The target is a SUN domain-containing protein from Oomycota.

Target sequence: MYTVRTIALVVSHLFTSVMERTLVMDLALDVEGAQVTSATSFDPKFPPSNVLDGYVWATCGLYPQEIIVQLATTSVISKVKTWTTNDIGENDGNLQIETQAVTREDASFVKVKVLSGYNDFITVHRISVEGKAPRK

Starting minibinder sequence: VDDFDPDDFDFAEIPEGDDGLEERARRLQRLIRALVAMRGGPTPRRRAIYHEAMDLYVDTIRRRLRR

A model of the two together, with the target as the first chain:
Amino acid sequence: MYTVRTIALVVSHLFTSVMERTLVMDLALDVEGAQVTSATSFDPKFPPSNVLDGYVWATCGLYPQEIIVQLATTSVISKVKTWTTNDIGENDGNLQIETQAVTREDASFVKVKVLSGYNDFITVHRISVEGKAPRK
Amino acid sequence: VDDFDPDDFDFAEIPEGDDGLEERARRLQRLIRALVAMRGGPTPRRRAIYHEAMDLYVDTIRRRLRR
């Protein structure tokens, strides 16, 4: 015989545990409410919002190129990662992964600047922002 | 001097199977870089080739990451 009271206690413990321990997560996901608010250039077929769901942003200019991601809520940020076209001068077909640890600060916006590359343009396939959203 | 002409690129000649994804990515990247470097701006044909190459390149990268 199952009792609803037993299930409620388990749910209570799960809620308390989740509320007490904010999980590190990727805050720069479209499904989490993140948005791209600006970019310095893009091919309309490959818009900058594509970095939030793992497709591609293709630039149309020289350097520098910039993209600004607005998070759904002001959050404590710990790490930013970018996946870009390899810029070391070889056509090896691989993506270049850049990871930057950030001093834990509250932020609502993250700017990523691409300062140089081998080609006259760059493709950015993903941006991730790891951090902890505020407790409600 | 290399006479590579993006207008003559044959998409059927690049590998399609999972064993050839690295070579596929290399060839598509080369084509894309050549199209971006061309002077005189894109013709409608070259724009179409660029868009197809980019779609195939992104698909190739996604397939490599899923393996």

All structures and binding effects described here were computed, and experiments would be needed to confirm them.

## Trial 1

Met54Ile, Val58Phe and Ile61Met changed helix 2 of the starting design, the first template, which had no reliable placement on the target. Predicted affinity fell. Reshaping these hydrophobic side chains left the placement uncertain, so no contacts explained the loss.

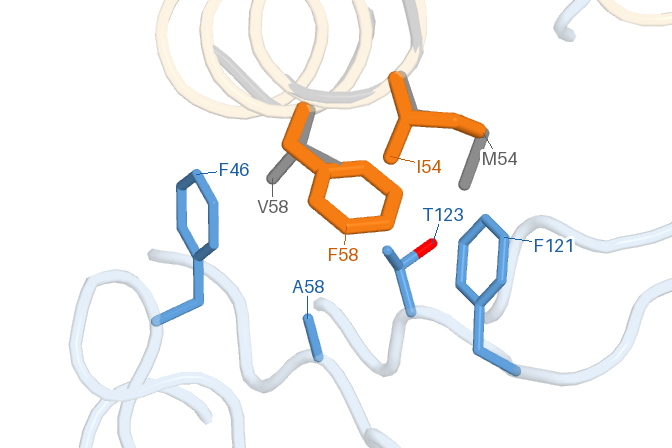
Val58Phe and Met54Ile near target Phe46 and Phe121, with the old binder overlaid on the new pose (old side chains gray, new orange, target residues blue). The close-ups each come from a single predicted structure, whose polar contacts are dashed; the text follows the consensus of the predictions, so the two can differ.

## Trial 2

Val58Thr added a hydroxyl to helix 2 and Arg62Gln removed a charge, at positions with no established contacts. The prediction was essentially unchanged. The binder still lacked a dependable pose, and the template stayed.

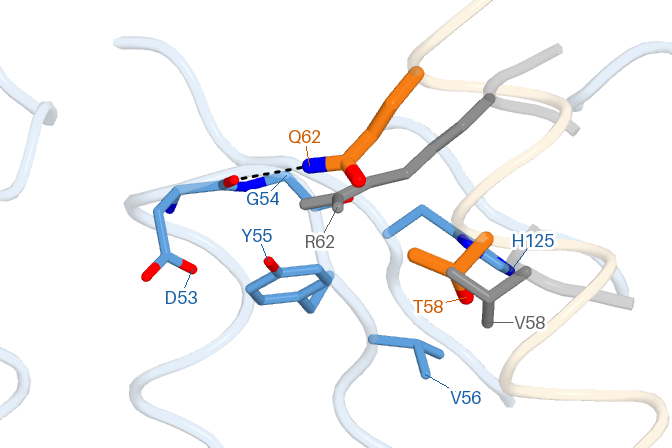
Val58Thr and Arg62Gln near target Asp53, Tyr55 and Val56.

## Trial 3

Arg26Tyr in helix 1 and Asp55Phe in helix 2 replaced charged residues, their partners unknown, with aromatic ones. The pair was computed to be unfavorable. No clear binding mode emerged to suggest why.

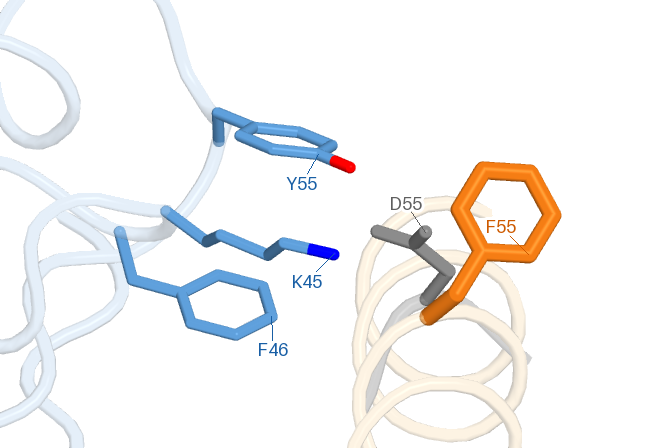
Asp55Phe near target Lys45, Phe46 and Tyr55.

## Trial 4

His51Arg, Met54Leu and Arg64Ile altered helix 2 of the still unplaced template. The result was a predicted loss, again without trustworthy contacts to interpret.

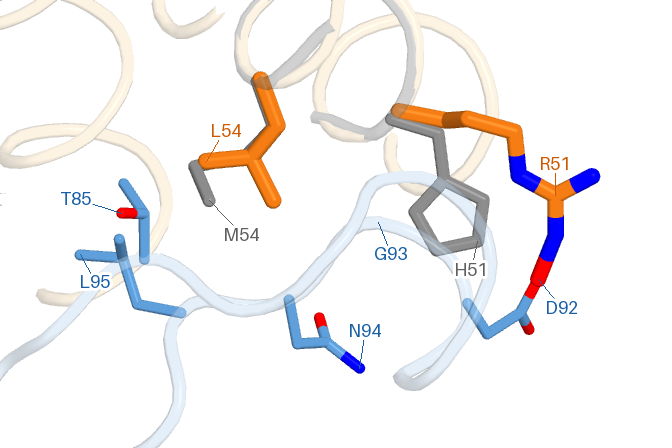
Met54Leu and His51Arg near target Thr85, Asp92 and Leu95, with the old binder overlaid on the new pose.

## Trial 5

Gln29Phe put an aromatic ring on helix 1, and Tyr57His put a smaller ring on helix 2. Neither old residue had defined partners. The modelled interface improved greatly, and this design became the template.

The binder now had a credible pose. Its Phe29 lay against target Thr85, Asp87, Gly93 and Phe121, while its His57 hydrogen-bonded to the backbone of target Gly93. A ring covering surface beside a directional bond may have anchored both helices, though neither edit was tested alone.

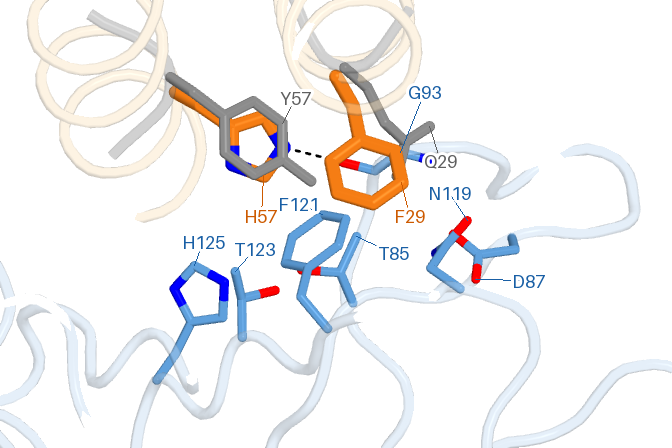
Gln29Phe and Tyr57His near target Thr85, Gly93 and Phe121.

## Trial 6

Val58Ser, Ile61Glu and Arg62Asn came next. Binder Val58 had touched target Tyr55 and Val56, Ile61 had rested on target Leu95, and Arg62 had hydrogen-bonded to the backbone of target Asp53. Predicted affinity fell sharply, and the pose became uncertain. Serine offers little hydrophobic surface and glutamate is costly to bury, so this face of helix 2 probably became too polar.

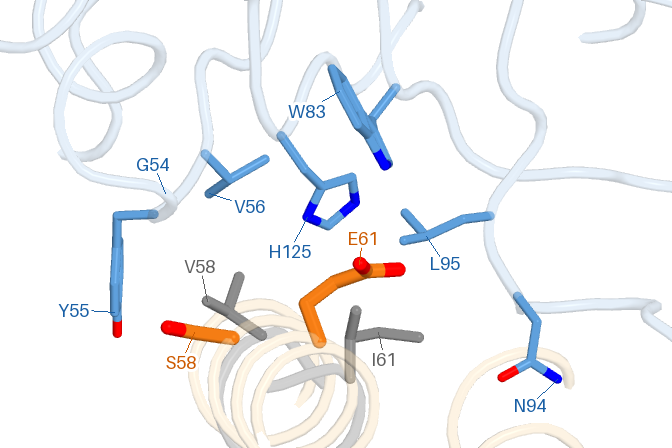
Ile61Glu and Val58Ser overlaid on the template's pose, near target Tyr55, Val56 and Leu95.

## Trial 7

Helix 1 received Glu22Asp, Arg30Tyr and Arg33His. Glu22 had grazed target Asn94, Arg30 had no lasting partner, and Arg33 had formed a salt bridge with target Asp92 while touching Asn119. The modelled interface deteriorated badly, leaving no reliable placement. Histidine is shorter than arginine and mostly neutral, making loss of the salt bridge a plausible contributor.

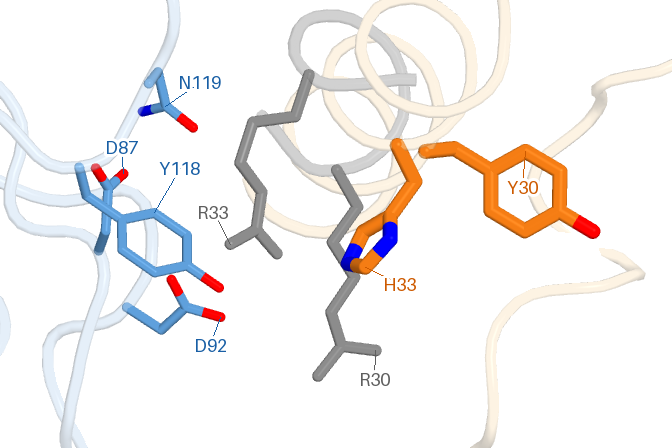
Arg33His and Arg30Tyr overlaid on the template's pose, near target Asp92 and Asn119.

## Trial 8

Phe29Tyr added a hydroxyl to the ring lying against target Thr85 and Phe121. Asp55Asn neutralized a residue that had a salt bridge to target Lys45 and a hydrogen bond to target Tyr55. Together they were expected to hurt greatly. The pose was no longer dependable, perhaps because contacts on both helices were disturbed at once.

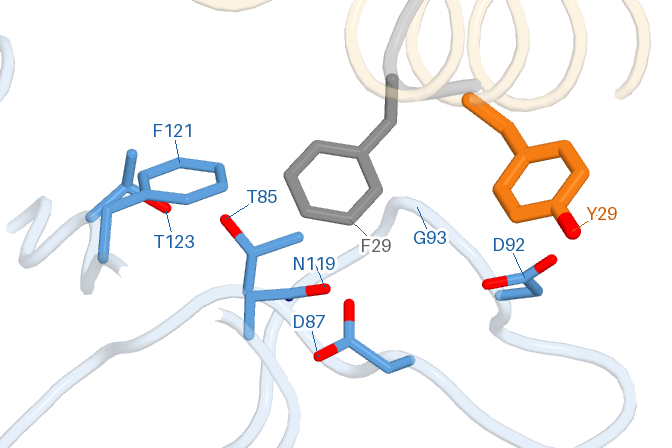
Phe29Tyr overlaid on the template's pose, near target Thr85, Asp87 and Phe121.

## Trial 9

Val36Arg replaced a helix 1 contact with target Phe121, and Arg64Gln shortened a helix 2 residue hydrogen-bonded to target Asn94. A large predicted loss followed. With the variant's position unresolved, neither edit could be singled out.

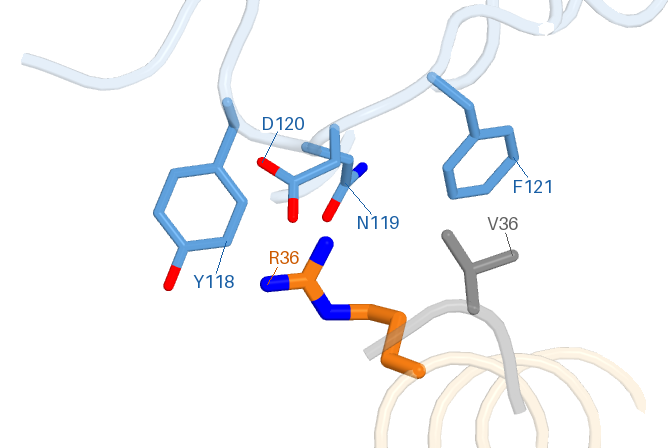
Val36Arg overlaid on the template's pose, near target Asn119 and Phe121.

## Trial 10

Arg26Glu reversed a charge that had brushed target Glu90 and Asp92, while Asp55Ser removed the carboxylate engaging target Lys45 and Tyr55. The combination was computed to be strongly unfavorable, and no clear pose remained. The acidic target residues may have repelled glutamate, and serine may have been too short to replace aspartate.

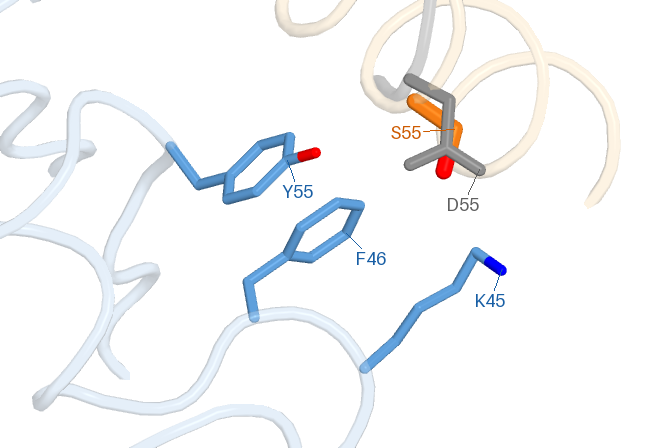
Asp55Ser near target Lys45, Phe46 and Tyr55.

## Trial 11

Phe29Tyr, at the ring beside target Gly93 and Phe121, was paired with Arg33Glu, at the salt bridge to target Asp92. Predicted affinity fell, although the binder kept a defined pose.

Binder Tyr29 hydrogen-bonded to target Thr85 and Asn119, and binder Glu33 also bonded to Asn119. However, the salt bridge disappeared, as did the ring's packing against target Asp87, Gly93 and Phe121. New hydrogen bonds must pay for displacing water, and these apparently could not offset the losses.

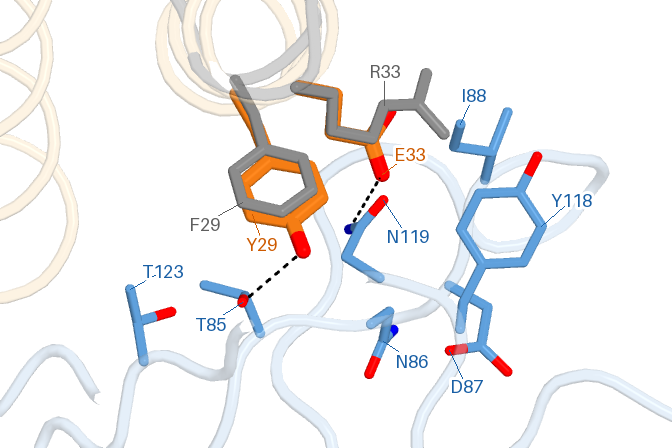
Phe29Tyr and Arg33Glu near target Thr85, Asp87 and Asn119.

## Trial 12

Phe4Asp changed a loop residue with no persistent target contact, and Val58Thr changed the residue against target Tyr55 and Val56. The modelled interface deteriorated severely, and the placement became unreliable. The contacts did not explain this, though Phe4 might have supported the binder's own fold.

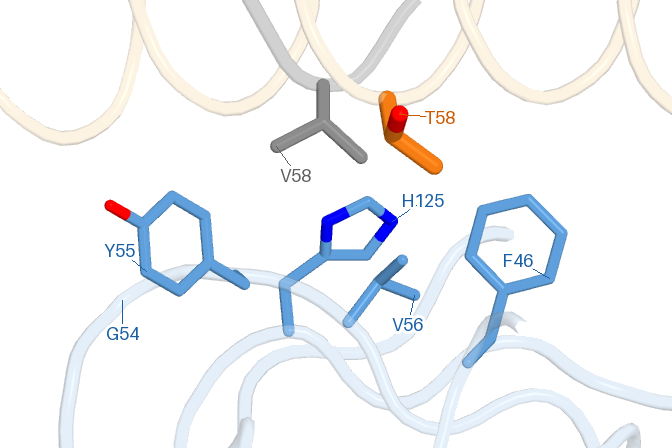
Val58Thr near target Tyr55, Val56 and His125.

## Trial 13

His51Tyr and Arg64Gln edited helix 2. His51 had hydrogen-bonded to target Asp43 and leaned on Lys45 and Phe46, while Arg64 had bonded to target Asn94. Predicted affinity rose substantially, making this the new template.

Binder Tyr51 kept the packing without the hydrogen bond, and Gln64 retained the bond to target Asn94. Elsewhere, binder Glu22 settled against that asparagine, while binder Asp55 lost its salt bridge. A broader ring or a shorter, neutral hydrogen-bonding group may have fitted better, but the contacts did not clearly account for so large a gain.

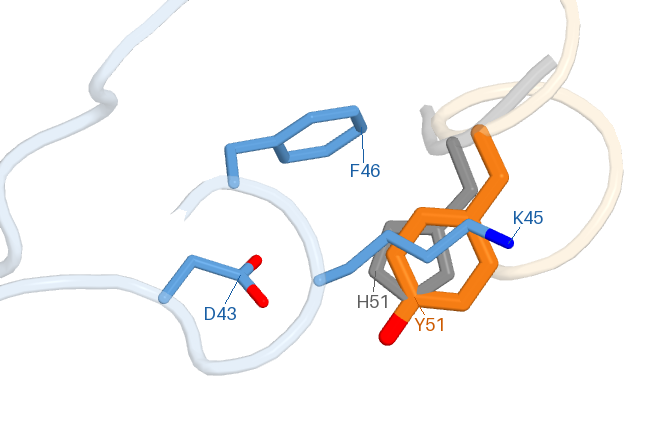
His51Tyr near target Asp43, Lys45 and Phe46.

## Trial 14

Val36Arg was combined with Arg62Gln. Val36 had touched target Phe121, and Arg62 now lay against target Tyr55 and bonded to the backbone of Gly54. The edits were expected to hurt considerably, and the pose lost definition. Glutamine may have lacked the reach or charge useful at position 62, although its effect was not isolated.

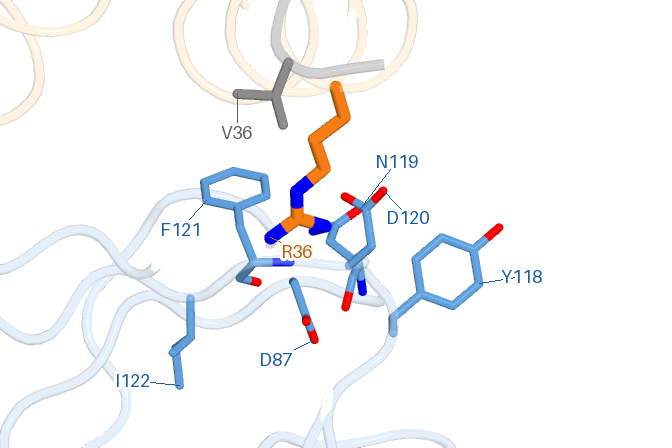
Val36Arg overlaid on the template's pose, near target Asp120 and Phe121.

## Trial 15

The edits were Val1Asn, Val58Thr and Leu65Met. Val1, in a loop, had no regular partner. On helix 2, Val58 had met target Tyr55 and Val56, and Leu65 had met target Leu95. The outcome was a predicted gain, and all three edits entered the template.

Binder Asn1 remained unengaged. Thr58 kept valine's partners and added target His125, while Met65 reached target Trp83 and His125 as well as Leu95. Binder Ala25 also met target Asn94, and binder Gln64 gained packing and a backbone hydrogen bond with target Leu95. Flexible methionine and valine-shaped threonine plausibly extended the fit together.

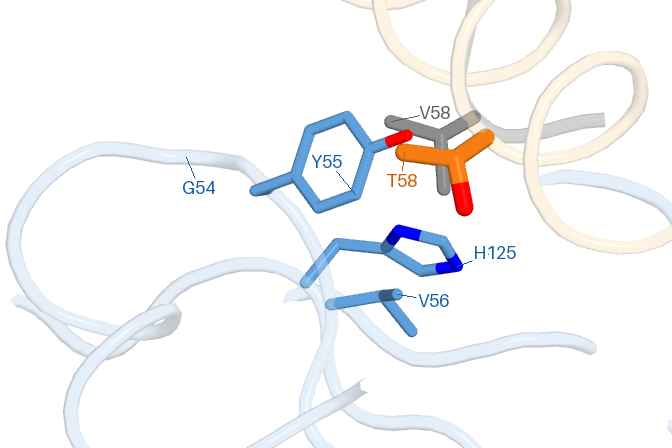
Val58Thr near target Gly54, Tyr55, Val56 and His125.

## Trial 16

Val36Arg and Arg62Gln returned with Arg63Glu. Val36 had contacted target Phe121, Arg62 had only skimmed target Asp53, Gly54 and Tyr55, and Arg63 had no stable partner. Predicted affinity fell steeply, and no convincing pose remained. Making helix 2 less positive near target Asp53 may have mattered, but such light contacts offered little explanation.

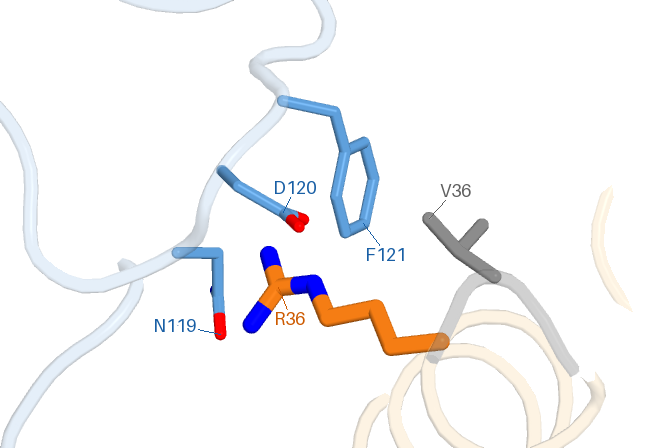
Val36Arg overlaid on the template's pose, near target Asn119, Asp120 and Phe121.

## Trial 17

Asp2Pro, at a loop position without consistent contacts, accompanied Val36Arg, beside target Phe121. Predicted affinity held about level, and the template was retained.

Binder Arg36 still touched Phe121 and added a hydrogen bond to the backbone of target Thr59. Binder Tyr50 and Met54 lost contact with target Phe46 and Thr123, respectively, perhaps cancelling any benefit. Arginine thus seemed tolerable here, suggesting that its earlier losses depended on the accompanying edits or the template.

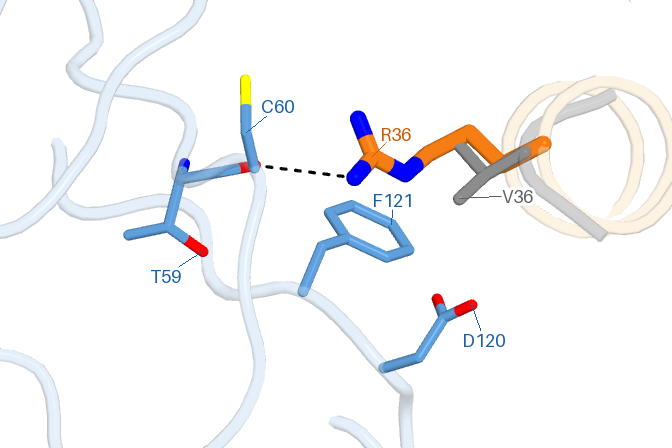
Val36Arg near target Thr59, Asp120 and Phe121.

## The final design and its lessons

The best design came from trial 15 and carried Val1Asn, Gln29Phe, His51Tyr, Tyr57His, Val58Thr, Arg64Gln and Leu65Met. Its interface was confidently modelled, with a large predicted gain over the start.

Final sequence: NDDFDPDDFDFAEIPEGDDGLEERARRLFRLIRALVAMRGGPTPRRRAIYYEAMDLHTDTIRRQMRR

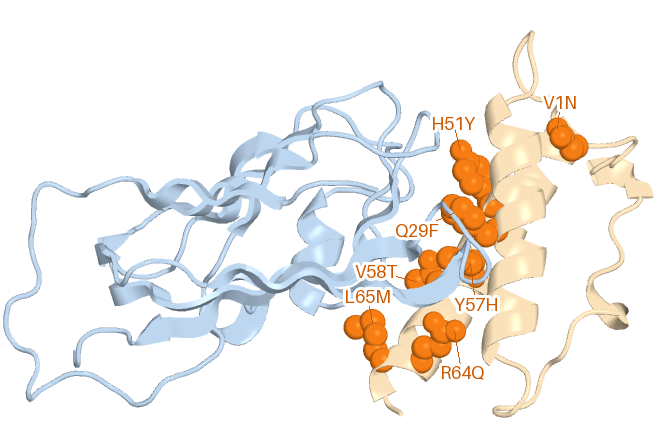
The final complex, with the target pale blue, the binder pale orange and side chains that differ from the start as orange spheres.

On binder helix 1, the predictions favored phenylalanine at 29, joined by Ile32 and Val36 around target Phe121, and arginine at 33 to pair with target Asp92.

On helix 2, they favored aromatic residues at 50 and 51 and methionine at 54 around target Phe46, with Thr58, Ile61 and Met65 covering the surface formed by target Val56, His125, Leu95 and Trp83. Binder Asp55, His57 and Gln64 supplied hydrogen bonds to target Tyr55, Gly93 and Asn94, respectively.

The predictions argued against tyrosine at 29, replacing Arg33 or Asp55, trading helix 2 packing for small or charged polar groups, and removing Arg62 from a well-placed binder. Because edits always came in groups, these preferences remain inferences. Overall, the favored designs preserved and extended close packing, while extra hydrogen bonds brought no predicted gain when other contacts were lost.